An aspartate on a loop of the HDIG domain-containing protein from Peptococcus marks this binding site, with charged neighbours beside it and nonpolar helical surface nearby. The binder is a 65-residue minibinder. All structures and binding outcomes here are computed predictions, not laboratory measurements.

Target sequence: MSYIARLMALESYRQALTALERREADRIYCKHDLDHFLDVARITLLLCQAHDIEADRDSVYLAALMHDLGRLDRDEADHNVAGSVLAAQWLDAIGFPKDRQEVVLTLIEEHGWPGKKAPANLSEAFSLADSYSRACYYCPAADSCFWPPDRKNTHPIY

Starting binder: SLEELFDILSELKKQLADAILNVFYKENENPDYEPTDEEKERKADLREDIKIVSRLIKEAIKAAN

In silico complex, binder last:
């Protein structure tokens, strides 16, 4: 069974997804849900291919699937930090090799808006994918959204 | 030693993950659950210890180079 399949079958991960989905049910801004995570993974790989960046598919998908679950820790404002702590435990639980875990944890810890530029490495591609996944051009809350105008997407980018 | 610092960091992160998950499970069963002061303090103490040990590791690596 693939590492991705092991994560999706892991009961603690499934409970975290359910909890996040429930917490986000009334959210008026972009939701943090499984569809978003899958978009981030796919867009990351497309960006890497377009820019000749080496990317391990398993690492990208695992990072994307876990990167926002730190939002469930209401006592931690930096969801990147909480997310990497949870991800380390889930990566161990699915038997993901220790020498590959650091790539996944780094992607989660470092993700954020990198600015409008071509990505130079995997972490920048992952961070761009997180932003490019958002349908700002169809968002009913766009006028109150805190993203600056130059960060918002005017059309589907991937 | 640097090895001892890495082992301490790994254990602290494991304890923090457990603390986060324990609150998750309670919130999953009861959406109105509020973490206790003890649960909040436990997580805060672990985060502070992780910051301290991470800084010590960074300093030890710099000193070795």
């Amino acid at each position: 069974m693939s590492y991705i399949a092991r994560l999706m079958a892991l009961e603690s991960y499934r409970q975290a997804l359910t909890a996040l989905e429930r917490r986000e049910a009334d959210r008026i801004y972009c939701k943090h849900d499984l569809d978003h995570f899958l978009d981030v993974a796919r867009i990351t790989l497309l960006l890497c291919q377009a820019h000749d960046i080496e990317a391990d598919r398993d690492s990208v998908y695992l990072a994307a699937l876990m990167h926002d679950l730190g939002r469930l820790d209401r006592d931690e404002a930096d969801h990147n930090v909480a997310g990497s702590v949870l991800a380390a435990q889930w990566l161990d639980a699915i038997g993901f090799p220790k020498d590959r875990q650091e790539v996944v944890l780094t992607l989660i810890e470092e993700h954020g808006w990198p600015g409008k530029k071509a990505p130079a490495n995997l972490s920048e591609a992952f961070s761009l994918a997180d932003s490019y996944s958002r349908a700002c051009y169809y968002c009913p809350a766009a006028d109150s959204c805190f993203w600056p105008p130059d960060r918002k997407n005017t059309h589907p980018i991937y | 030693s640097l090895e001892e610092l890495f082992d301490i960091l790994s254990e602290l992160k494991k304890q923090l993950a457990d603390a986060i998950l324990n609150v998750f499970y309670k919130e999953n069963e009861n959406p109105d659950y509020e973490p206790t002061d003890e649960e909040k303090e436990r997580k805060a103490d672990l985060r502070e210890d992780i910051k301290i040990v991470s800084r010590l590791i960074k300093e030890a690596i710099k000193a070795a180079n």

That aspartate is target D73. In the starting design, K43 and R47 of the binder's second helix form salt bridges with it and with target D75 and E76, respectively. The first helix lays L16, A17, I20, L21 and F24 across a surface that includes target L72, V85 and L86, while binder E27 and E34 pair with target R74. Each mutant is made from the current lead, initially this design, and all substitutions are in the binder.

## L21→P/E34→D

On this prediction, L21→P/E34→D would weaken binding. In the lead, binder L21 rests against target L86 and binder E34 pairs with target R74; the mutant cannot be placed reliably. Proline may disturb the first helix and aspartate has a shorter reach, but their effects are not separated.

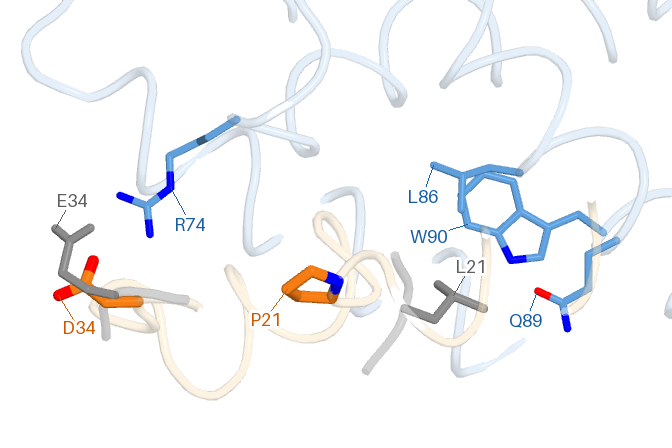
L21→P/E34→D laid onto the earlier design's pose, with old side chains gray, new ones orange, and target R74, L86, Q89 and W90 blue. In every panel, a dashed line is a polar contact in that particular model; a bond that most other predictions lack is treated as absent in the text.

## F24→R/E34→S

Against the current lead, F24→R/E34→S is computed to bind worse. Binder F24 ordinarily touches target A16 and L72, and no dependable arrangement emerges for the mutant. A charged arginine probably suits that nonpolar patch poorly, though serine also removes the charge facing target R74.

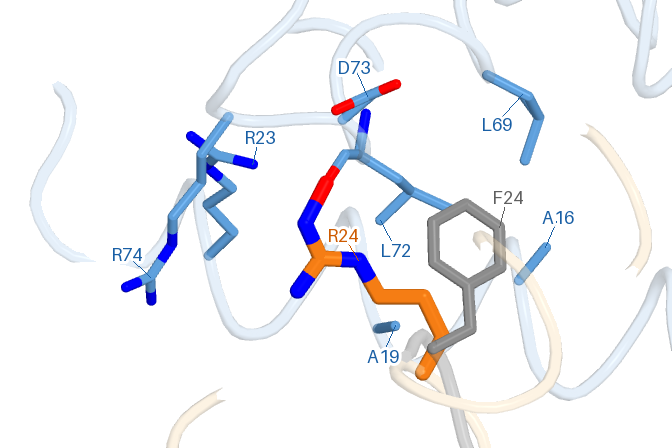
F24→R with nearby target residues, including A16, A19 and L72.

## L16→I

The L16→I mutant should bind about as well as the current lead. Isoleucine meets target V85 as leucine does, so either shape appears acceptable. Binder N28 gains a contact with target A19 without evident benefit, and the lead is unchanged.

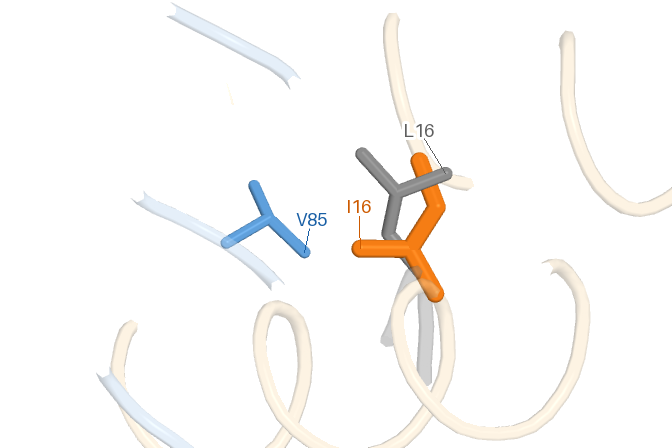
L16→I beside target V85.

## K40→A

For K40→A, predicted binding holds steady. Binder K40 lies against target D75, which alanine only grazes. This contact seems dispensable, but the substitution brings no advantage and is not kept.

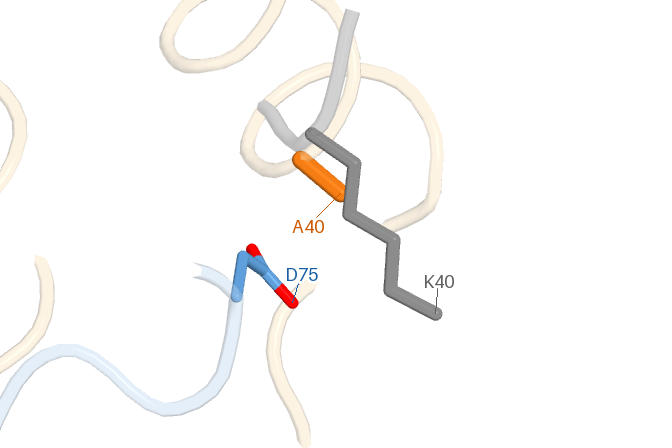
K40→A beside target D75.

## F24→Y/N28→W

The F24→Y/N28→W mutant shows reduced binding in the model. Its position on the target is uncertain. Tyrosine adds a hydroxyl to the ring facing target A16 and L72, while tryptophan adds bulk where binder N28 only brushes target A19 and R22. Either a buried polar group or crowding could be responsible.

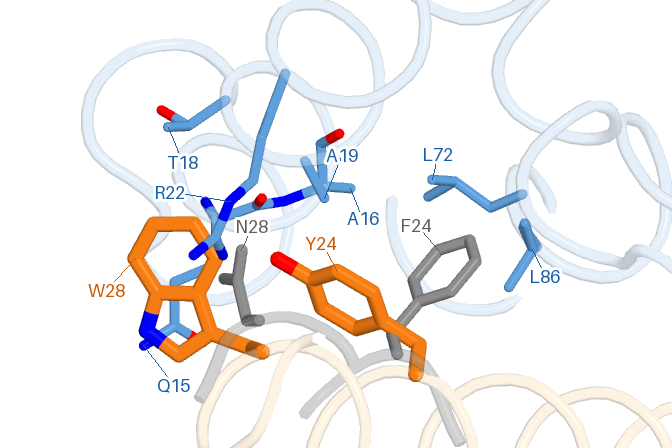
F24→Y/N28→W with target residues including A16, A19, R22 and L72.

## E34→L/R47→K

Built from the current lead, E34→L/R47→K is predicted to be neither stronger nor weaker, and is set aside. Binder K47 preserves the salt bridges to target D73 and E76. Leucine gives up the bridge to target R74, and binder K40 and K43 no longer press against target D75. The bridge from position 34 therefore appears inessential.

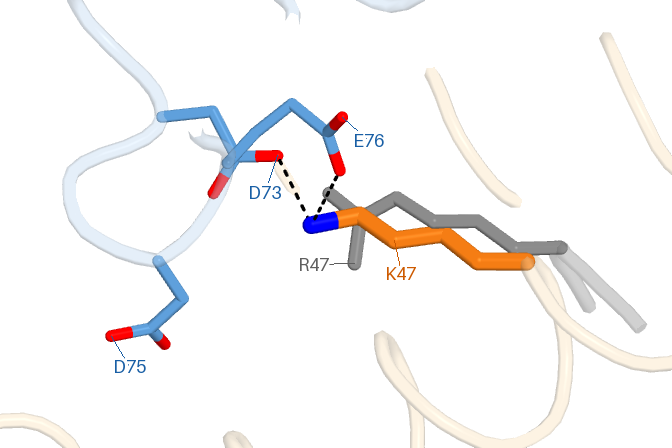
R47→K with target D73, D75 and E76.

## K43→R

On this prediction, K43→R would make binding much stronger, and the mutant becomes the current lead. Both side chains form salt bridges with target D73 and D75, but close packing shifts from D75 to D73. Arginine's flat guanidinium group spreads its charge over several hydrogen-bond donors, which plausibly fits two neighbouring carboxylates better than lysine's single amino group does.

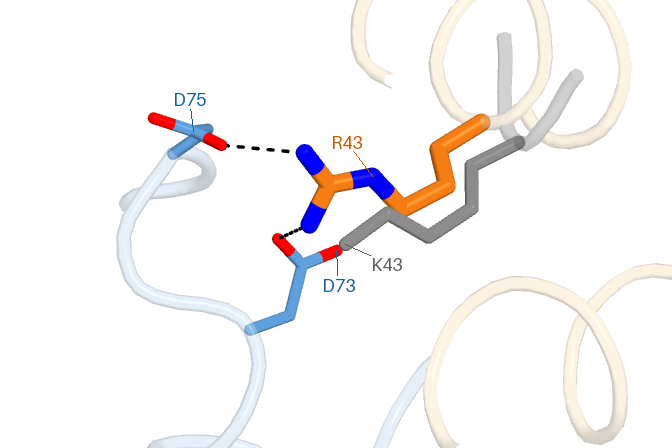
K43→R with target D73 and D75.

## R43→Q

Relative to the new lead, R43→Q is computed to bind far worse. Glutamine can donate hydrogen bonds but cannot replace the salt bridges to target D73 and D75, and the model finds no convincing complex. Polarity without positive charge seems insufficient here.

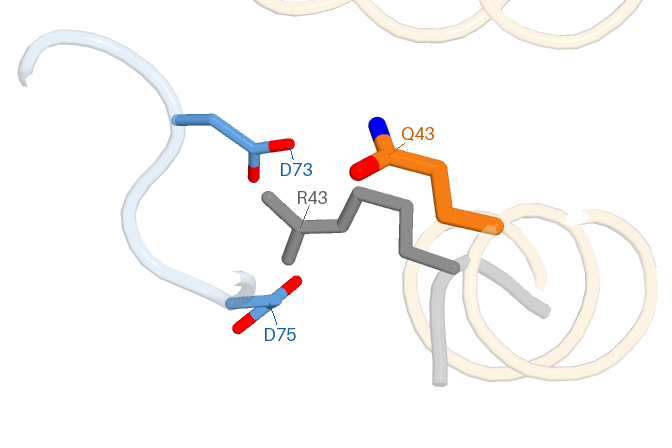
R43→Q with target D73 and D75.

## L16→F

The L16→F mutant should bind much as the current lead does, and is not kept. The ring extends the contact from target V85 to V81 and A82. Elsewhere, binder E34 regains a bridge to target R74, while binder R43 loses its packing against target D73. Touching more surface need not improve predicted binding.

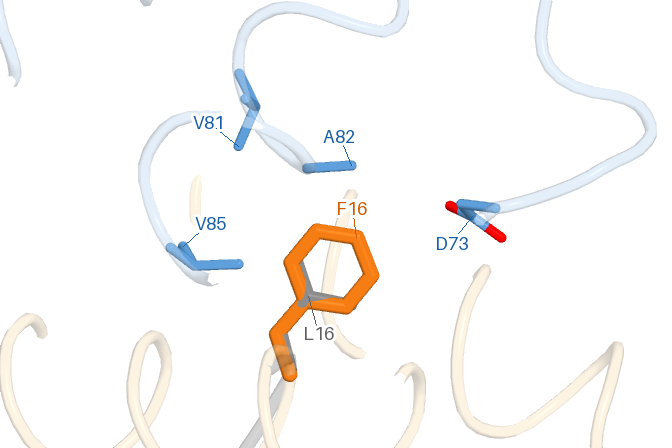
L16→F with target D73, V81, A82 and V85.

## K13→N/E27→K

With K13→N/E27→K, predicted binding deteriorates sharply. In the current lead, binder K13 lies along target V85 and pairs with E109, while binder E27 bridges target R23 and R74. The mutant, which has no reliable placement, neutralizes one charge and reverses the other. Either change could account for the loss.

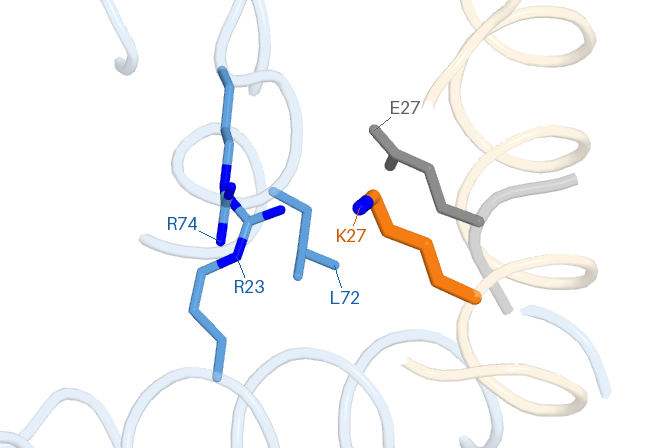
E27→K with target R23, L72 and R74.

## I20→R

The I20→R mutant shows greatly reduced binding in the model. Binder I20 sits against target D73, A82 and L86, and with arginine there the complex is no longer well defined. Despite the nearby aspartate, this largely nonpolar space probably cannot accommodate a long, charged side chain.

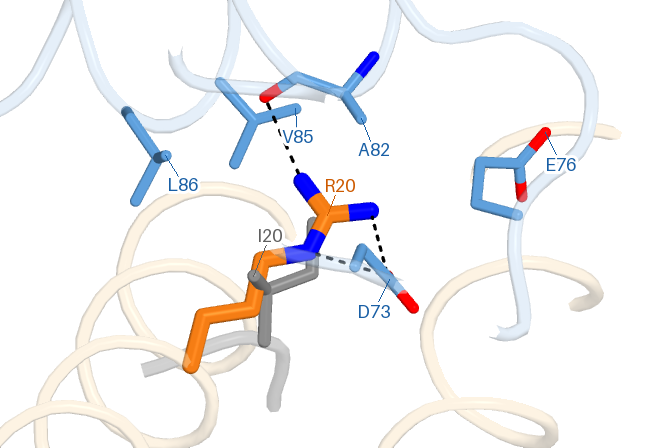
I20→R with target D73, E76, A82, V85 and L86.

## K13→E

Made from the current lead, K13→E is predicted to be much the weaker binder. Lysine offers its hydrocarbon stem to target V85 and its charge to target E109. Glutamate would presumably repel E109, although the mutant yields no trustworthy geometry to confirm this.

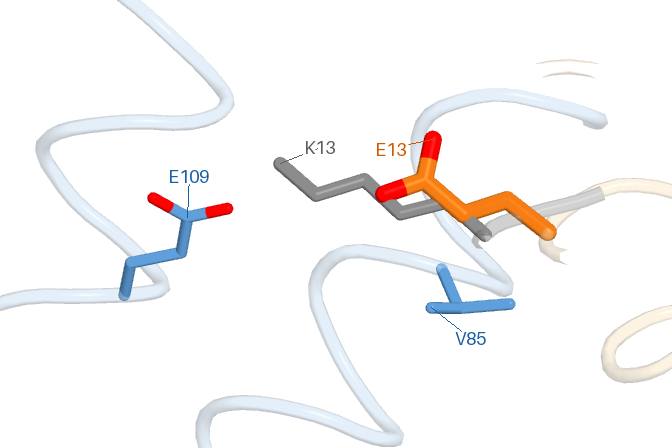
K13→E with target V85 and E109.

## F6→K/E34→Q

On this prediction, F6→K/E34→Q would strengthen binding, and both substitutions pass into the current lead. Neither position holds a persistent target contact before or after, although the packing of binder R43 moves from target D73 to D75. The contacts do not explain the gain, and neither substitution can be credited alone.

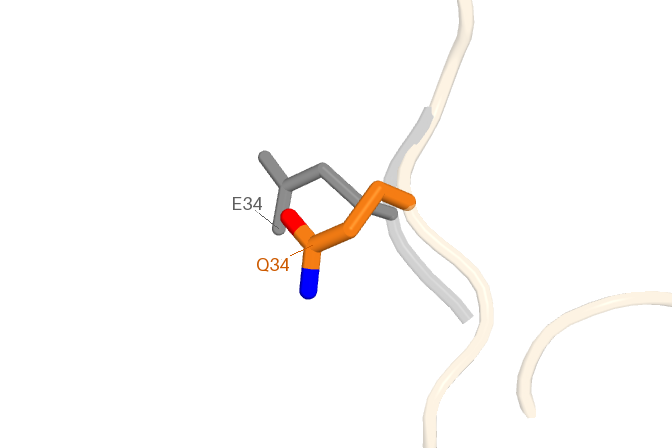
E34→Q, with no target residue close enough to be drawn.

## L16→F/E27→Q

Compared with this lead, L16→F/E27→Q is computed to bind far worse. Binder F16 again reaches target V81, A82 and V85. At binder position 27, a salt bridge to target R23 becomes a hydrogen bond, and binder R43 loses its packing against target D75. Since L16→F alone makes little difference in an earlier lead, suspicion falls on the lost charge, though the combination may matter.

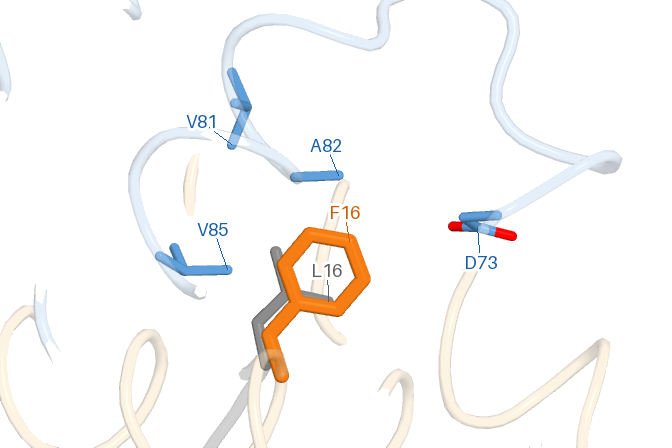
L16→F with target D73, V81, A82 and V85.

## L21→F

The L21→F mutant should bind less avidly than the current lead. Leucine touches target L86, whereas phenylalanine also reaches target Q89 and W90. The added contacts do not explain the decline; the larger, rigid ring may simply fit less comfortably.

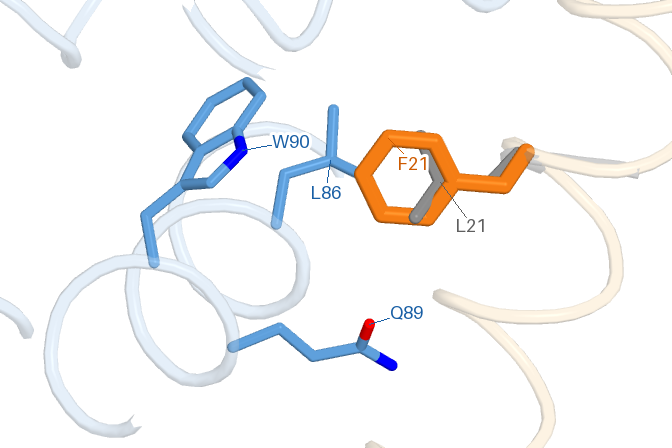
L21→F with target L86, Q89 and W90.

## K13→N/L16→R

For K13→N/L16→R, expected binding falls steeply. Both original residues touch target V85, and the mutant has no dependable bound arrangement. Asparagine removes the charge paired with target E109, while arginine brings a charge to nonpolar surface. Their shares of the loss are unknown.

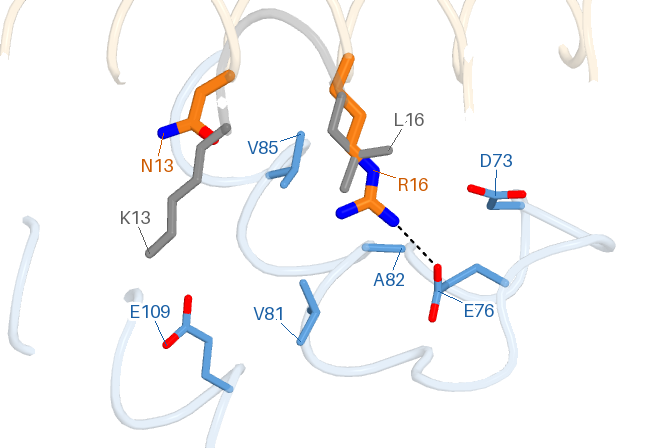
K13→N/L16→R with target residues including V81, A82, V85 and E109.

## R47→Y

The R47→Y mutant shows improved binding in the model and becomes the current lead. Arginine forms salt bridges with target D73 and E76 and a hydrogen bond to the backbone of target D78. Tyrosine instead hydrogen-bonds to D73 and lies against target D73, E76, V81 and A82. Its ring and hydroxyl seem to suit this boundary between polar and nonpolar surface better than a positive charge does.

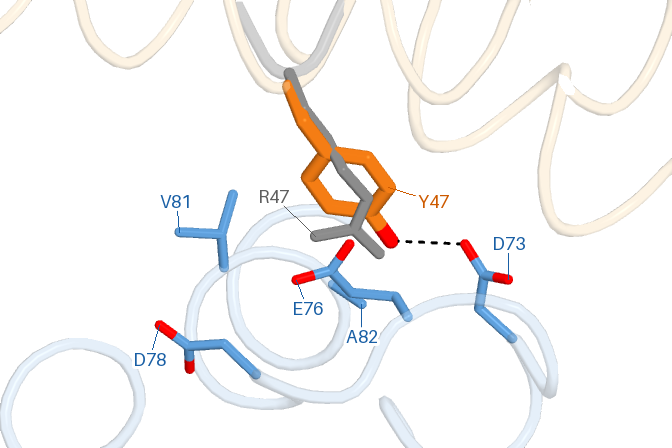
R47→Y with target D73, E76, D78, V81 and A82.

## R43→I

Derived from that lead, R43→I is predicted to be by far the weaker binder. Isoleucine scarcely reaches target D73, the salt bridges to D73 and D75 vanish, and binder K40 loses its contact with target D75. As with glutamine, the likely cause is the missing positive charge.

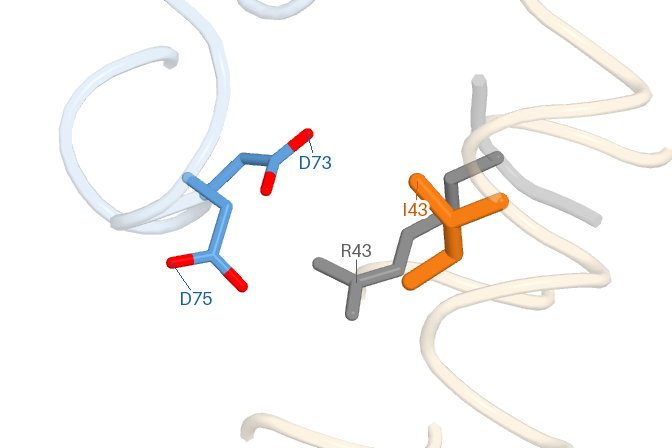
R43→I with target D73 and D75.

## What the target favors

The best design overall is F6→K/E34→Q/K43→R/R47→Y. It is predicted to bind far better than the starting design, and its interface is modelled with confidence.

Final binder: SLEELKDILSELKKQLADAILNVFYKENENPDYQPTDEEKERRADLYEDIKIVSRLIKEAIKAAN

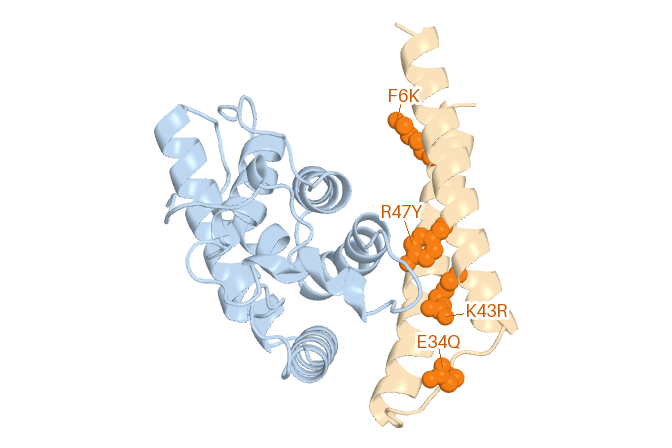
The whole final complex, with the target pale blue, the binder pale orange and side chains that differ from the start as orange spheres.

The predictions favor a binder that meets target D73 with two kinds of side chain. Binder position 43 calls for a positive charge spanning target D73 and D75, with arginine well ahead of lysine and both glutamine and isoleucine strongly disfavored. Position 47 does best with tyrosine, which hydrogen-bonds to the aspartate while covering target V81 and A82.

Along the binder's first helix, the predictions favor nonpolar I20, L21 and F24, flanked by complementary charges: K13 for target E109 and probably E27 for target R23. The evidence for F24 and E27 comes only from double mutants. Position 16 accepts leucine, isoleucine or phenylalanine as single changes, while K40 and the charge at position 34 appear dispensable. The changes to avoid are charged side chains on the nonpolar face, loss or reversal of the flanking charges, and phenylalanine or probably proline at position 21.